# Reshaping a nanobody against a YchJ-like domain

The target, a gammaproteobacterial YchJ-like middle NTF2-like domain-containing protein: MLCFCKSGESFSNCCEALLSGKTQADTCEQLMRSRYSAFAVGNAAYLLTTSSTNLAKTLTEQELIETCDTFSFVHLDVLNHQQDTVEFIAHLLLGDQHHQIHERSHFIKQSGNWKYDTGQLSDTPIIKLSRNDACPCQSGKKFKKCHSV

The starting nanobody: QVQLQQSGGGLVQAGGSLRLSCAASGRSFILSRIGWFRQAPGKEREFVGGIFWPAGRTTYADSVRGRFTISRDDAKATVYLQMNSLKPEDTAVYYCATPEGFGFGVKGLNADIWGQGTQVTVSS

In silico complex, binder last:
Amino acid sequence: MLCFCKSGESFSNCCEALLSGKTQADTCEQLMRSRYSAFAVGNAAYLLTTSSTNLAKTLTEQELIETCDTFSFVHLDVLNHQQDTVEFIAHLLLGDQHHQIHERSHFIKQSGNWKYDTGQLSDTPIIKLSRNDACPCQSGKKFKKCHSV
Amino acid sequence: QVQLQQSGGGLVQAGGSLRLSCAASGRSFILSRIGWFRQAPGKEREFVGGIFWPAGRTTYADSVRGRFTISRDDAKATVYLQMNSLKPEDTAVYYCATPEGFGFGVKGLNADIWGQGTQVTVSS
């Protein structure tokens, strides 16, 4: 199956290897994509271990599980990346509400491994979807035939 | 950018009640965990309670459990701290705060965005 992060690669050849610990992220973009996939599959432990020490002090695994369970993560657009930053839009559903996370994320290395540290959020609208709207997952289906509850 | 504007507070007799407000502007609250913190004179800032906005789930420090209640108003993008049965030891400056990024809890002192603070004074 294709990777949740929308890289166009298979999950097994993309984020699954990172989530399982078989490989380590070489770039902050790879880490960011793997963290998106972790949210999509509910892998809260991976989200905690890939957080910087300072960020991890403010998190519990239970709170991450709650976040993963509350939203459907349906699409990801990576807009820009540099050596230690990634700008993206993640598309989320909460019932019939389409939310977008537009974030410029900052990453650091700790003991040779990339970690997510902080991010700057841009304002995005909340869109209430009608049944005949195109689904934000970009499958080409109407919402009612795709992610409608 | 996110900004947190606080209101409420003041002087109240022991046993009384106050409600604090924390209005957010500049982004969606769907990913926000918003926490309340307080700092008494000469003491370190401490966690009071928090809310995970999307689910409405609240948590509280043991010292305030059963007396304080956090709620939200989606239309006003506002979180409230209802403080009942106030004690002199509740006297402090109260802050609301939220982290940047997504997937964060609001516990701890590493919140990135802070309201301006609201004085609460409880007289005996």
């Amino acid at each position: 199956m294709l990777c949740f992060c929308k890289s166009g690669e298979s999950f097994s050849n993309c984020c699954e290897a990172l989530l399982s610990g078989k490989t380590q992220a070489d770039t902050c973009e790879q880490l960011m994509r793997s963290r998106y996939s972790a949210f999509a599959v509910g892998n809260a432990a991976y989200l905690l271990t890939t957080s910087s020490t300072n960020l991890a002090k403010t998190l519990t695994e239970q709170e991450l599980i709650e976040t993963c369970d509350t939203f459907s993560f349906v699409h990801l657009d990576v807009l820009n990346h540099q050596q230690d930053t990634v700008e993206f839009i993640a598309h989320l559903l909460l019932g019939d509400q389409h939310h977008q996370i537009h974030e410029r994320s900052h990453f650091i290395k700790q003991s040779g491994n990339w970690k997510y540290d902080t991010g700057q959020l841009s304002d995005t609208p909340i869109i209430k979807l009608s049944r005949n709207d195109a689904c934000p997952c970009q499958s080409g289906k109407k919402f009612k035939k795709c992610h409608s509850v | 950018q996110v900004q947190l504007q606080q209101s409420g507070g003041g002087l109240v007799q022991a046993g009384g009640s106050l409600r604090l407000s924390c209005a957010a502007s500049g982004r969606s609250f769907i990913l926000s965990r918003i926490g309340w913190f307080r700092q008494a004179p000469g003491k370190e800032r401490e966690f009071v309670g928090g809310i995970f906005w999307p689910a409405g789930r609240t948590t509280y420090a043991d010292s305030v459990r059963g007396r304080f209640t956090i709620s939200r108003d989606d239309a006003k993008a506002t979180v409230y701290l209802q403080m009942n049965s106030l004690k002199p030891e509740d006297t402090a400056v109260y802050y609301c705060a939220t982290p940047e990024g997504f997937g964060f809890g609001v516990k701890g002192l590493n919140a990135d965005i802070w309201g301006q603070g609201t004085q609460v004074t409880v007289s005996s």

The site spans target helices bearing Phe39, Thr58, Glu63 and Glu66, strands bearing Ile101, Tyr116 and Leu121, and neighbouring loops. All three of the nanobody's binding loops, CDR1 to CDR3, reach it. Numbering is sequential along each chain.

Structures and outcomes alike come from computer prediction, not measurement. Each trial alters the best design so far and is judged against it; replacements carry forward only where stated. Residues are the nanobody's unless marked as the target's.

## CDR1 and CDR3

Trial 1. Is p.Arg33Lys + p.Gly103Pro predicted to strengthen or weaken binding?

Result: Predicted to weaken it. In CDR1, Arg33 forms a salt bridge with target Glu66 and hydrogen bonds to target Thr67 and the Glu63 backbone. Lysine offers fewer bonding directions, and proline may constrain CDR3, but the variant cannot be placed reliably, so the cause is uncertain.

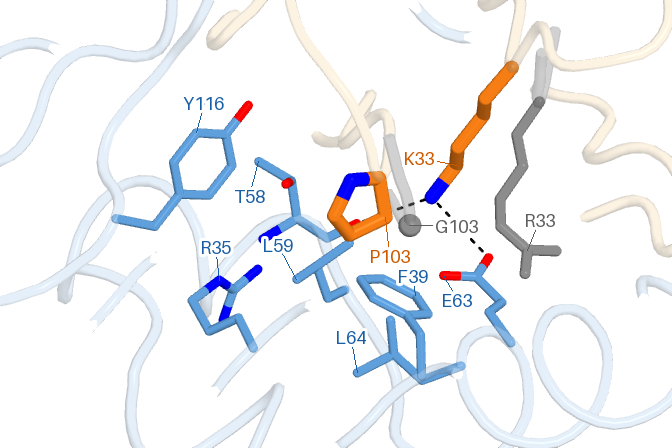
The p.Arg33Lys + p.Gly103Pro replacements near target Leu59 and Glu63, with old side chains gray, new ones orange and target residues blue. These views use one predicted model apiece and draw its polar contacts as dashes; the text counts only contacts that most of the models share.

Trial 2. Is p.Ile30Thr + p.Glu100Asp tolerated without loss of predicted affinity?

Result: Yes, and predicted affinity even improves greatly. CDR3's Glu100 rests against target Gly119, whereas the shorter aspartate meets target Gln120 and bonds to the target's Leu121 backbone through both side chain and backbone, plausibly securing the loop. In CDR1, position 30 exchanges target His99 for Ile126. Both replacements carry forward.

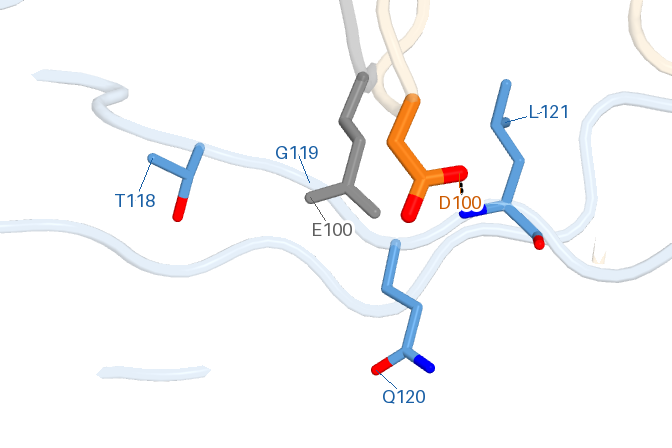
The p.Glu100Asp replacement beside target Gly119, Gln120 and Leu121.

Trial 3. Assume p.Arg27Lys + p.Leu109Tyr were introduced. Is binding predicted to drop?

Result: Yes, it is predicted to drop. Lys27 keeps the backbone bond to target Asp123, and Tyr109 only grazes target Glu63. However, the nanobody shifts, separating Arg33 from target Thr67 and Phe102 from target Phe39, which may explain the decline.

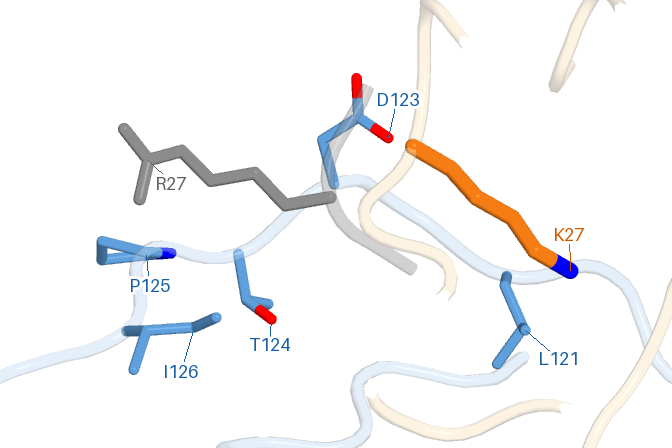
The p.Arg27Lys replacement near target Leu121 and Asp123.

## CDR2 and the middle of CDR3

Trial 4. By your best estimate, does p.Pro54Ala + p.Phe104Gly strengthen, weaken or preserve predicted binding?

Result: Strengthens, by this estimate. Ala54 in CDR2 touches target Phe71, as proline does. Removing the Phe104 ring gives up packing on target Leu55, Tyr116 and Thr118, but Gly105 and Val106 gain backbone bonds to target Thr58. Glycine may let the loop settle against that helix. Both carry forward.

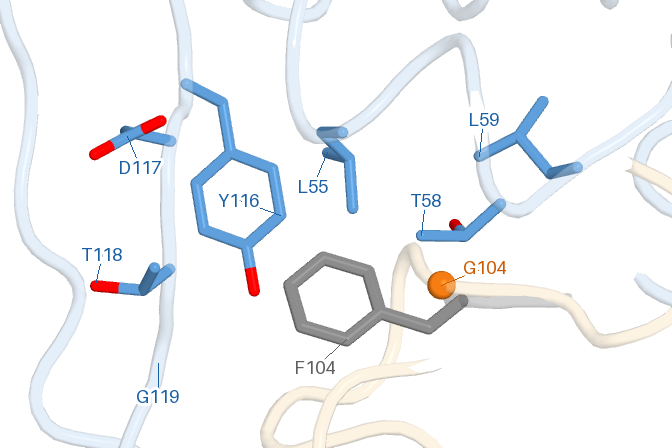
The p.Phe104Gly replacement near target Leu55, Thr58 and Tyr116.

Trial 5. Would p.Arg57Asp + p.Gly105Ile be worth keeping for binding purposes?

Result: No, predicted binding declines. Asp57 puts a negative charge beside target Glu66, where arginine is complementary. Ile105 leans on target Thr58 but lacks glycine's backbone bond to it. Either could be responsible.

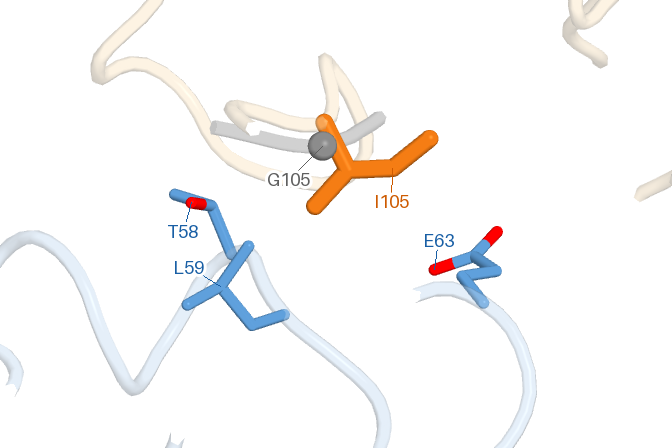
The p.Gly105Ile replacement beside target Thr58, Leu59 and Glu63.

Trial 6. Would p.Ala55Thr + p.Lys107Arg hurt how the modelled nanobody sticks?

Result: No, it is predicted to help. Ala55 only brushes target Thr70; threonine packs there and hydrogen-bonds to target Glu66. Lys107 contacts only target Glu63, while arginine forms a salt bridge with it, lies along target Thr58, Leu59 and Thr60, and bonds backbone to backbone with that Thr58. Both seem suited to this acidic surface, and both carry forward.

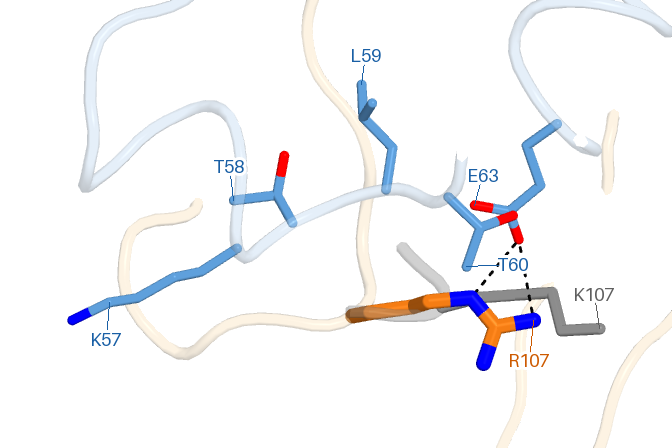
The p.Lys107Arg replacement with target Thr58, Leu59, Thr60 and Glu63.

Trial 7. Is p.Phe102Leu + p.Gly103His predicted to strengthen or weaken binding?

Result: Predicted to weaken it greatly. Phe102 occupies a largely hydrophobic pocket of target Phe39, Thr67, Phe73, Leu92 and Ile101; the smaller leucine reaches only Phe39 and Ile101 of these. His103 adds packing on target Leu55 and Tyr116, but Asp100 and Gly105 lose backbone bonds. An underfilled pocket, a displaced loop or both could be the cause.

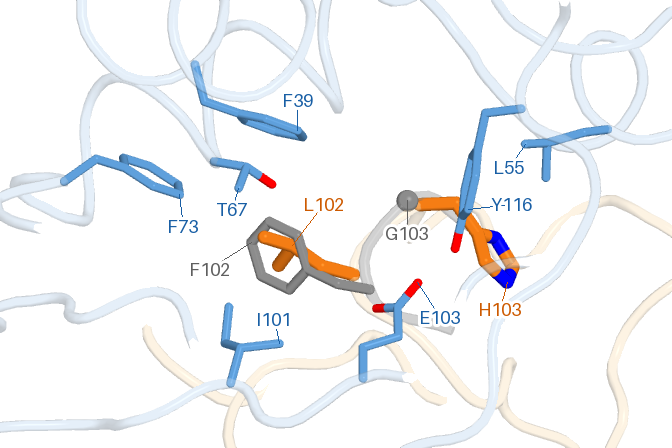
The p.Phe102Leu + p.Gly103His replacements among target Phe39, Leu55, Ile101 and Tyr116.

Trial 8. Is p.Gly108Asn + p.Ala111Leu tolerated without loss of predicted affinity?

Result: Yes, predicted affinity is about unchanged. Asn108 rests on target Lys57 and Thr58, which glycine only skims, while position 111 stays clear of the target. Extra contact at this rim apparently adds little.

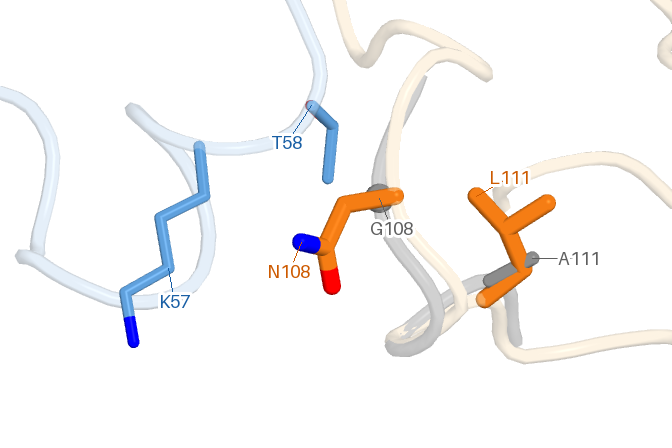
The p.Gly108Asn + p.Ala111Leu replacements, with target Lys57 and Thr58.

## Along the target's strands

Trial 9. Assume p.Leu31Met + p.Gly101Asp were introduced. Is binding predicted to drop?

Result: Yes, it is predicted to drop sharply. Met31 keeps leucine's contact with target Phe71 and trades target His99 for Ile101. Asp101 touches target Gly119 but loses glycine's backbone bond to it, suggesting little room for a side chain.

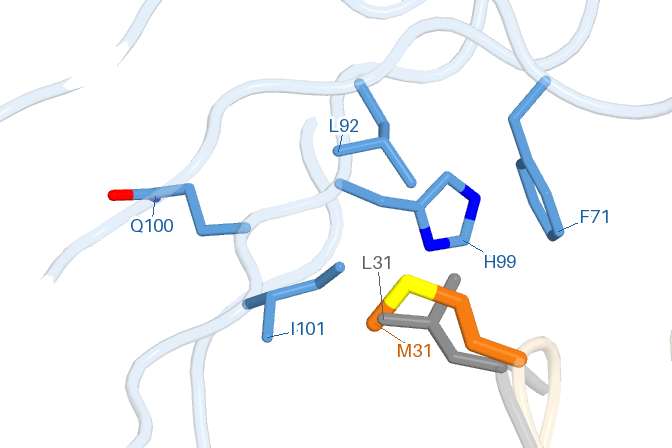
The p.Leu31Met replacement near target Phe71, His99 and Ile101.

Trial 10. By your best estimate, does p.Gly26Phe + p.Gly101Asp strengthen, weaken or preserve predicted binding?

Result: Weakens it greatly, by this estimate. Phe26 presses on target Asp123, which glycine scarcely reaches, while Arg27 loses its packing. Asp101 moves against target Tyr116 and Thr118, again without the backbone bond.

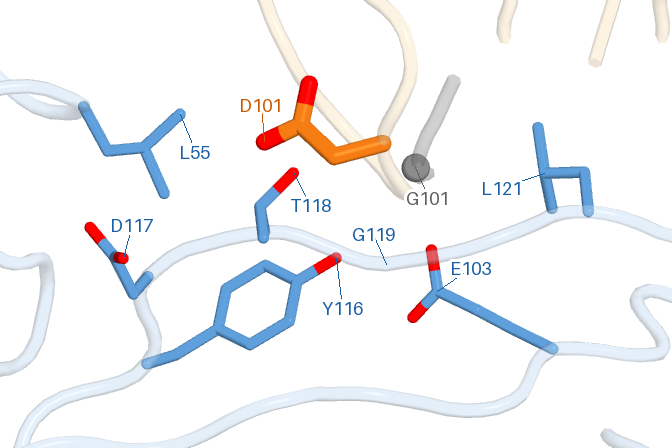
The p.Gly101Asp replacement near target Tyr116, Thr118 and Gly119.

Trial 11. Would p.Arg57Asn + p.Phe102Arg be worth keeping for binding purposes?

Result: No, predicted binding declines steeply. Asn57 exchanges the salt bridge with target Glu66 for a hydrogen bond. Arg102 leaves the pocket for target Thr118, probably because burying a charge among hydrophobic side chains is costly.

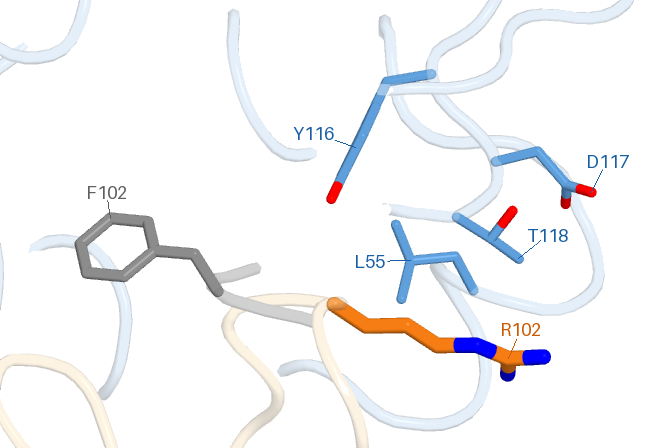
The p.Phe102Arg replacement near target Tyr116 and Thr118, with the old nanobody laid onto the new pose.

Trial 12. Would p.Arg27Lys + p.Gly101Asp hurt how the modelled nanobody sticks?

Result: Yes, it is predicted to hurt badly. Lys27 trades packing on target Leu121 and Asp123 for a backbone bond to the latter. Asp101 hydrogen-bonds to target Tyr116 but again loses the bond to target Gly119. Though never tried alone, Asp101 accompanies three large declines, making it the likely cause.

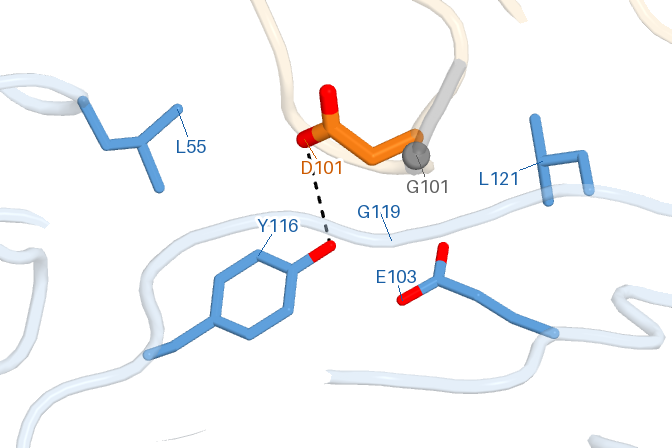
The p.Gly101Asp replacement near target Glu103, Tyr116 and Gly119.

## Across the target's helices and loops

Trial 13. Is p.Thr30Val + p.Arg33Tyr predicted to strengthen or weaken binding?

Result: Predicted to weaken it. Valine preserves threonine's contact with target His99. Tyr33 hydrogen-bonds to target Glu66 and the Glu63 backbone, but the salt bridge and the bond to target Thr67 disappear, the likelier source of the loss.

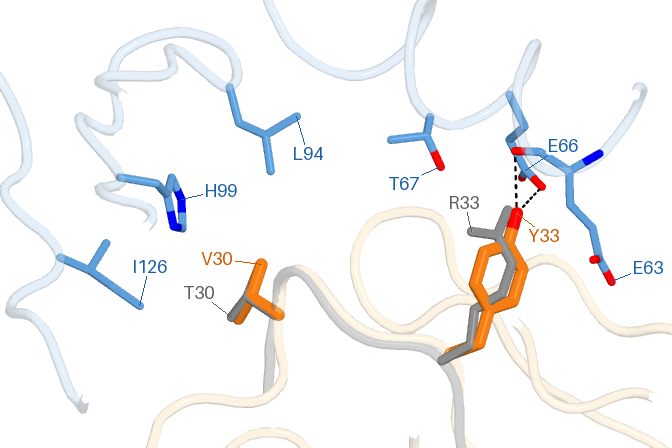
The p.Thr30Val + p.Arg33Tyr replacements with target Glu63, Glu66, Thr67 and His99.

Trial 14. Is p.Ser28Leu + p.Arg57Ser tolerated without loss of predicted affinity?

Result: Yes, predicted affinity stays about the same. Leu28 lies along target Leu121 to Asp123, and Arg27 takes over serine's backbone bond to that aspartate. Ser57 hydrogen-bonds to target Glu66, so the Arg57 salt bridge looks dispensable, at least in this pairing.

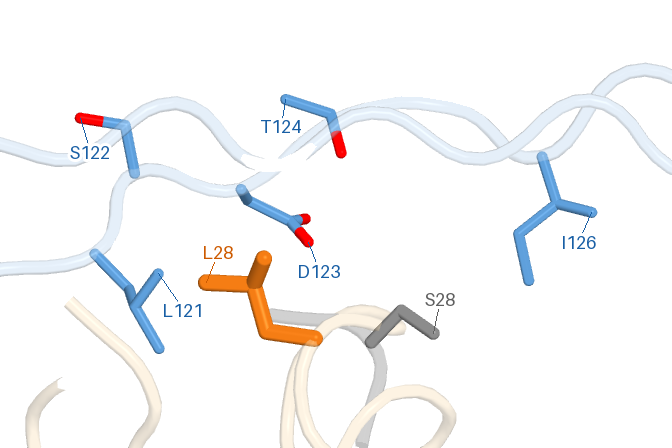
The p.Ser28Leu replacement beside target Leu121, Ser122 and Asp123.

Trial 15. Assume p.Gly104Phe + p.Asp112Asn were introduced. Is binding predicted to drop?

Result: Yes, it is predicted to drop. The restored ring again packs on target Leu55, Tyr116 and Thr118, while Asn112 comes just within reach of target Gly119. These contacts do not explain the decline, though it agrees with trial 4 in favoring Gly104.

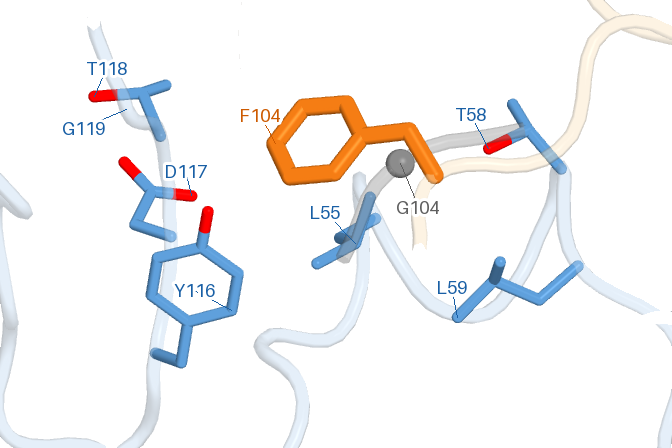
The p.Gly104Phe replacement near target Leu55, Tyr116 and Thr118.

Trial 16. By your best estimate, does p.Phe102Trp + p.Asn110Gln strengthen, weaken or preserve predicted binding?

Result: Roughly preserves it, by this estimate. Tryptophan fills the pocket, losing target Leu92 but reaching target Phe71 and Leu121. The longer Gln110 settles against target Asn54 and bonds to the target's Leu55 backbone, with no evident net benefit.

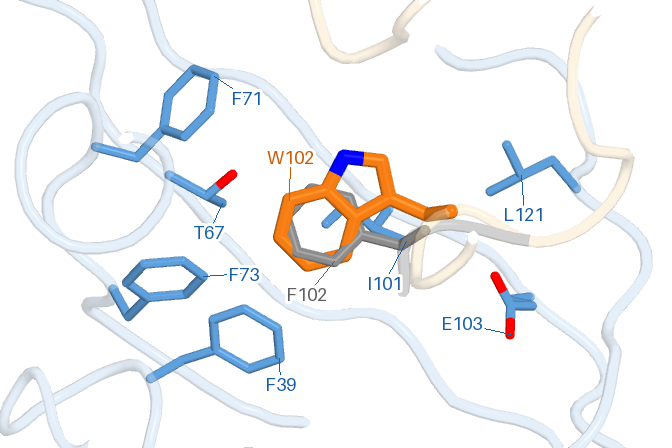
The p.Phe102Trp replacement among target Phe39, Phe71, Phe73 and Ile101.

## The whole interface

The best design comes from trial 6 and is predicted to bind far better than the start, with a confidently modelled interface. It carries p.Ile30Thr + p.Pro54Ala + p.Ala55Thr + p.Glu100Asp + p.Phe104Gly + p.Lys107Arg.

Its sequence: QVQLQQSGGGLVQAGGSLRLSCAASGRSFTLSRIGWFRQAPGKEREFVGGIFWATGRTTYADSVRGRFTISRDDAKATVYLQMNSLKPEDTAVYYCATPDGFGGGVRGLNADIWGQGTQVTVSS

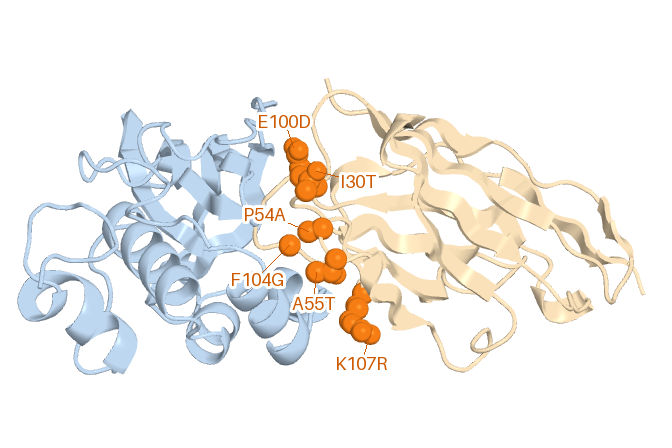
The final complex, target pale blue and nanobody pale orange, with side chains that differ from the start as orange spheres.

Because replacements come in pairs, individual preferences remain inferences. The predictions favor a large aromatic at nanobody position 102, phenylalanine or tryptophan, in the pocket around target Phe39 and Ile101. They favor Asp100 and Gly101 for backbone pairing with target Leu121 and Gly119, and glycines at 103 to 105 as CDR3 approaches target Thr58. Against acidic target Glu63 and Glu66, they favor Arg33 and Arg107, supported by hydrogen-bond donors at 55 and 57.

They argue against leucine or arginine at 102, aspartate at 101 or 57, lysine or tyrosine at 33, and added bulk at 103 to 105. This target appears to reward a filled pocket, backbone pairing and complementary charge more than extra contact at the rim.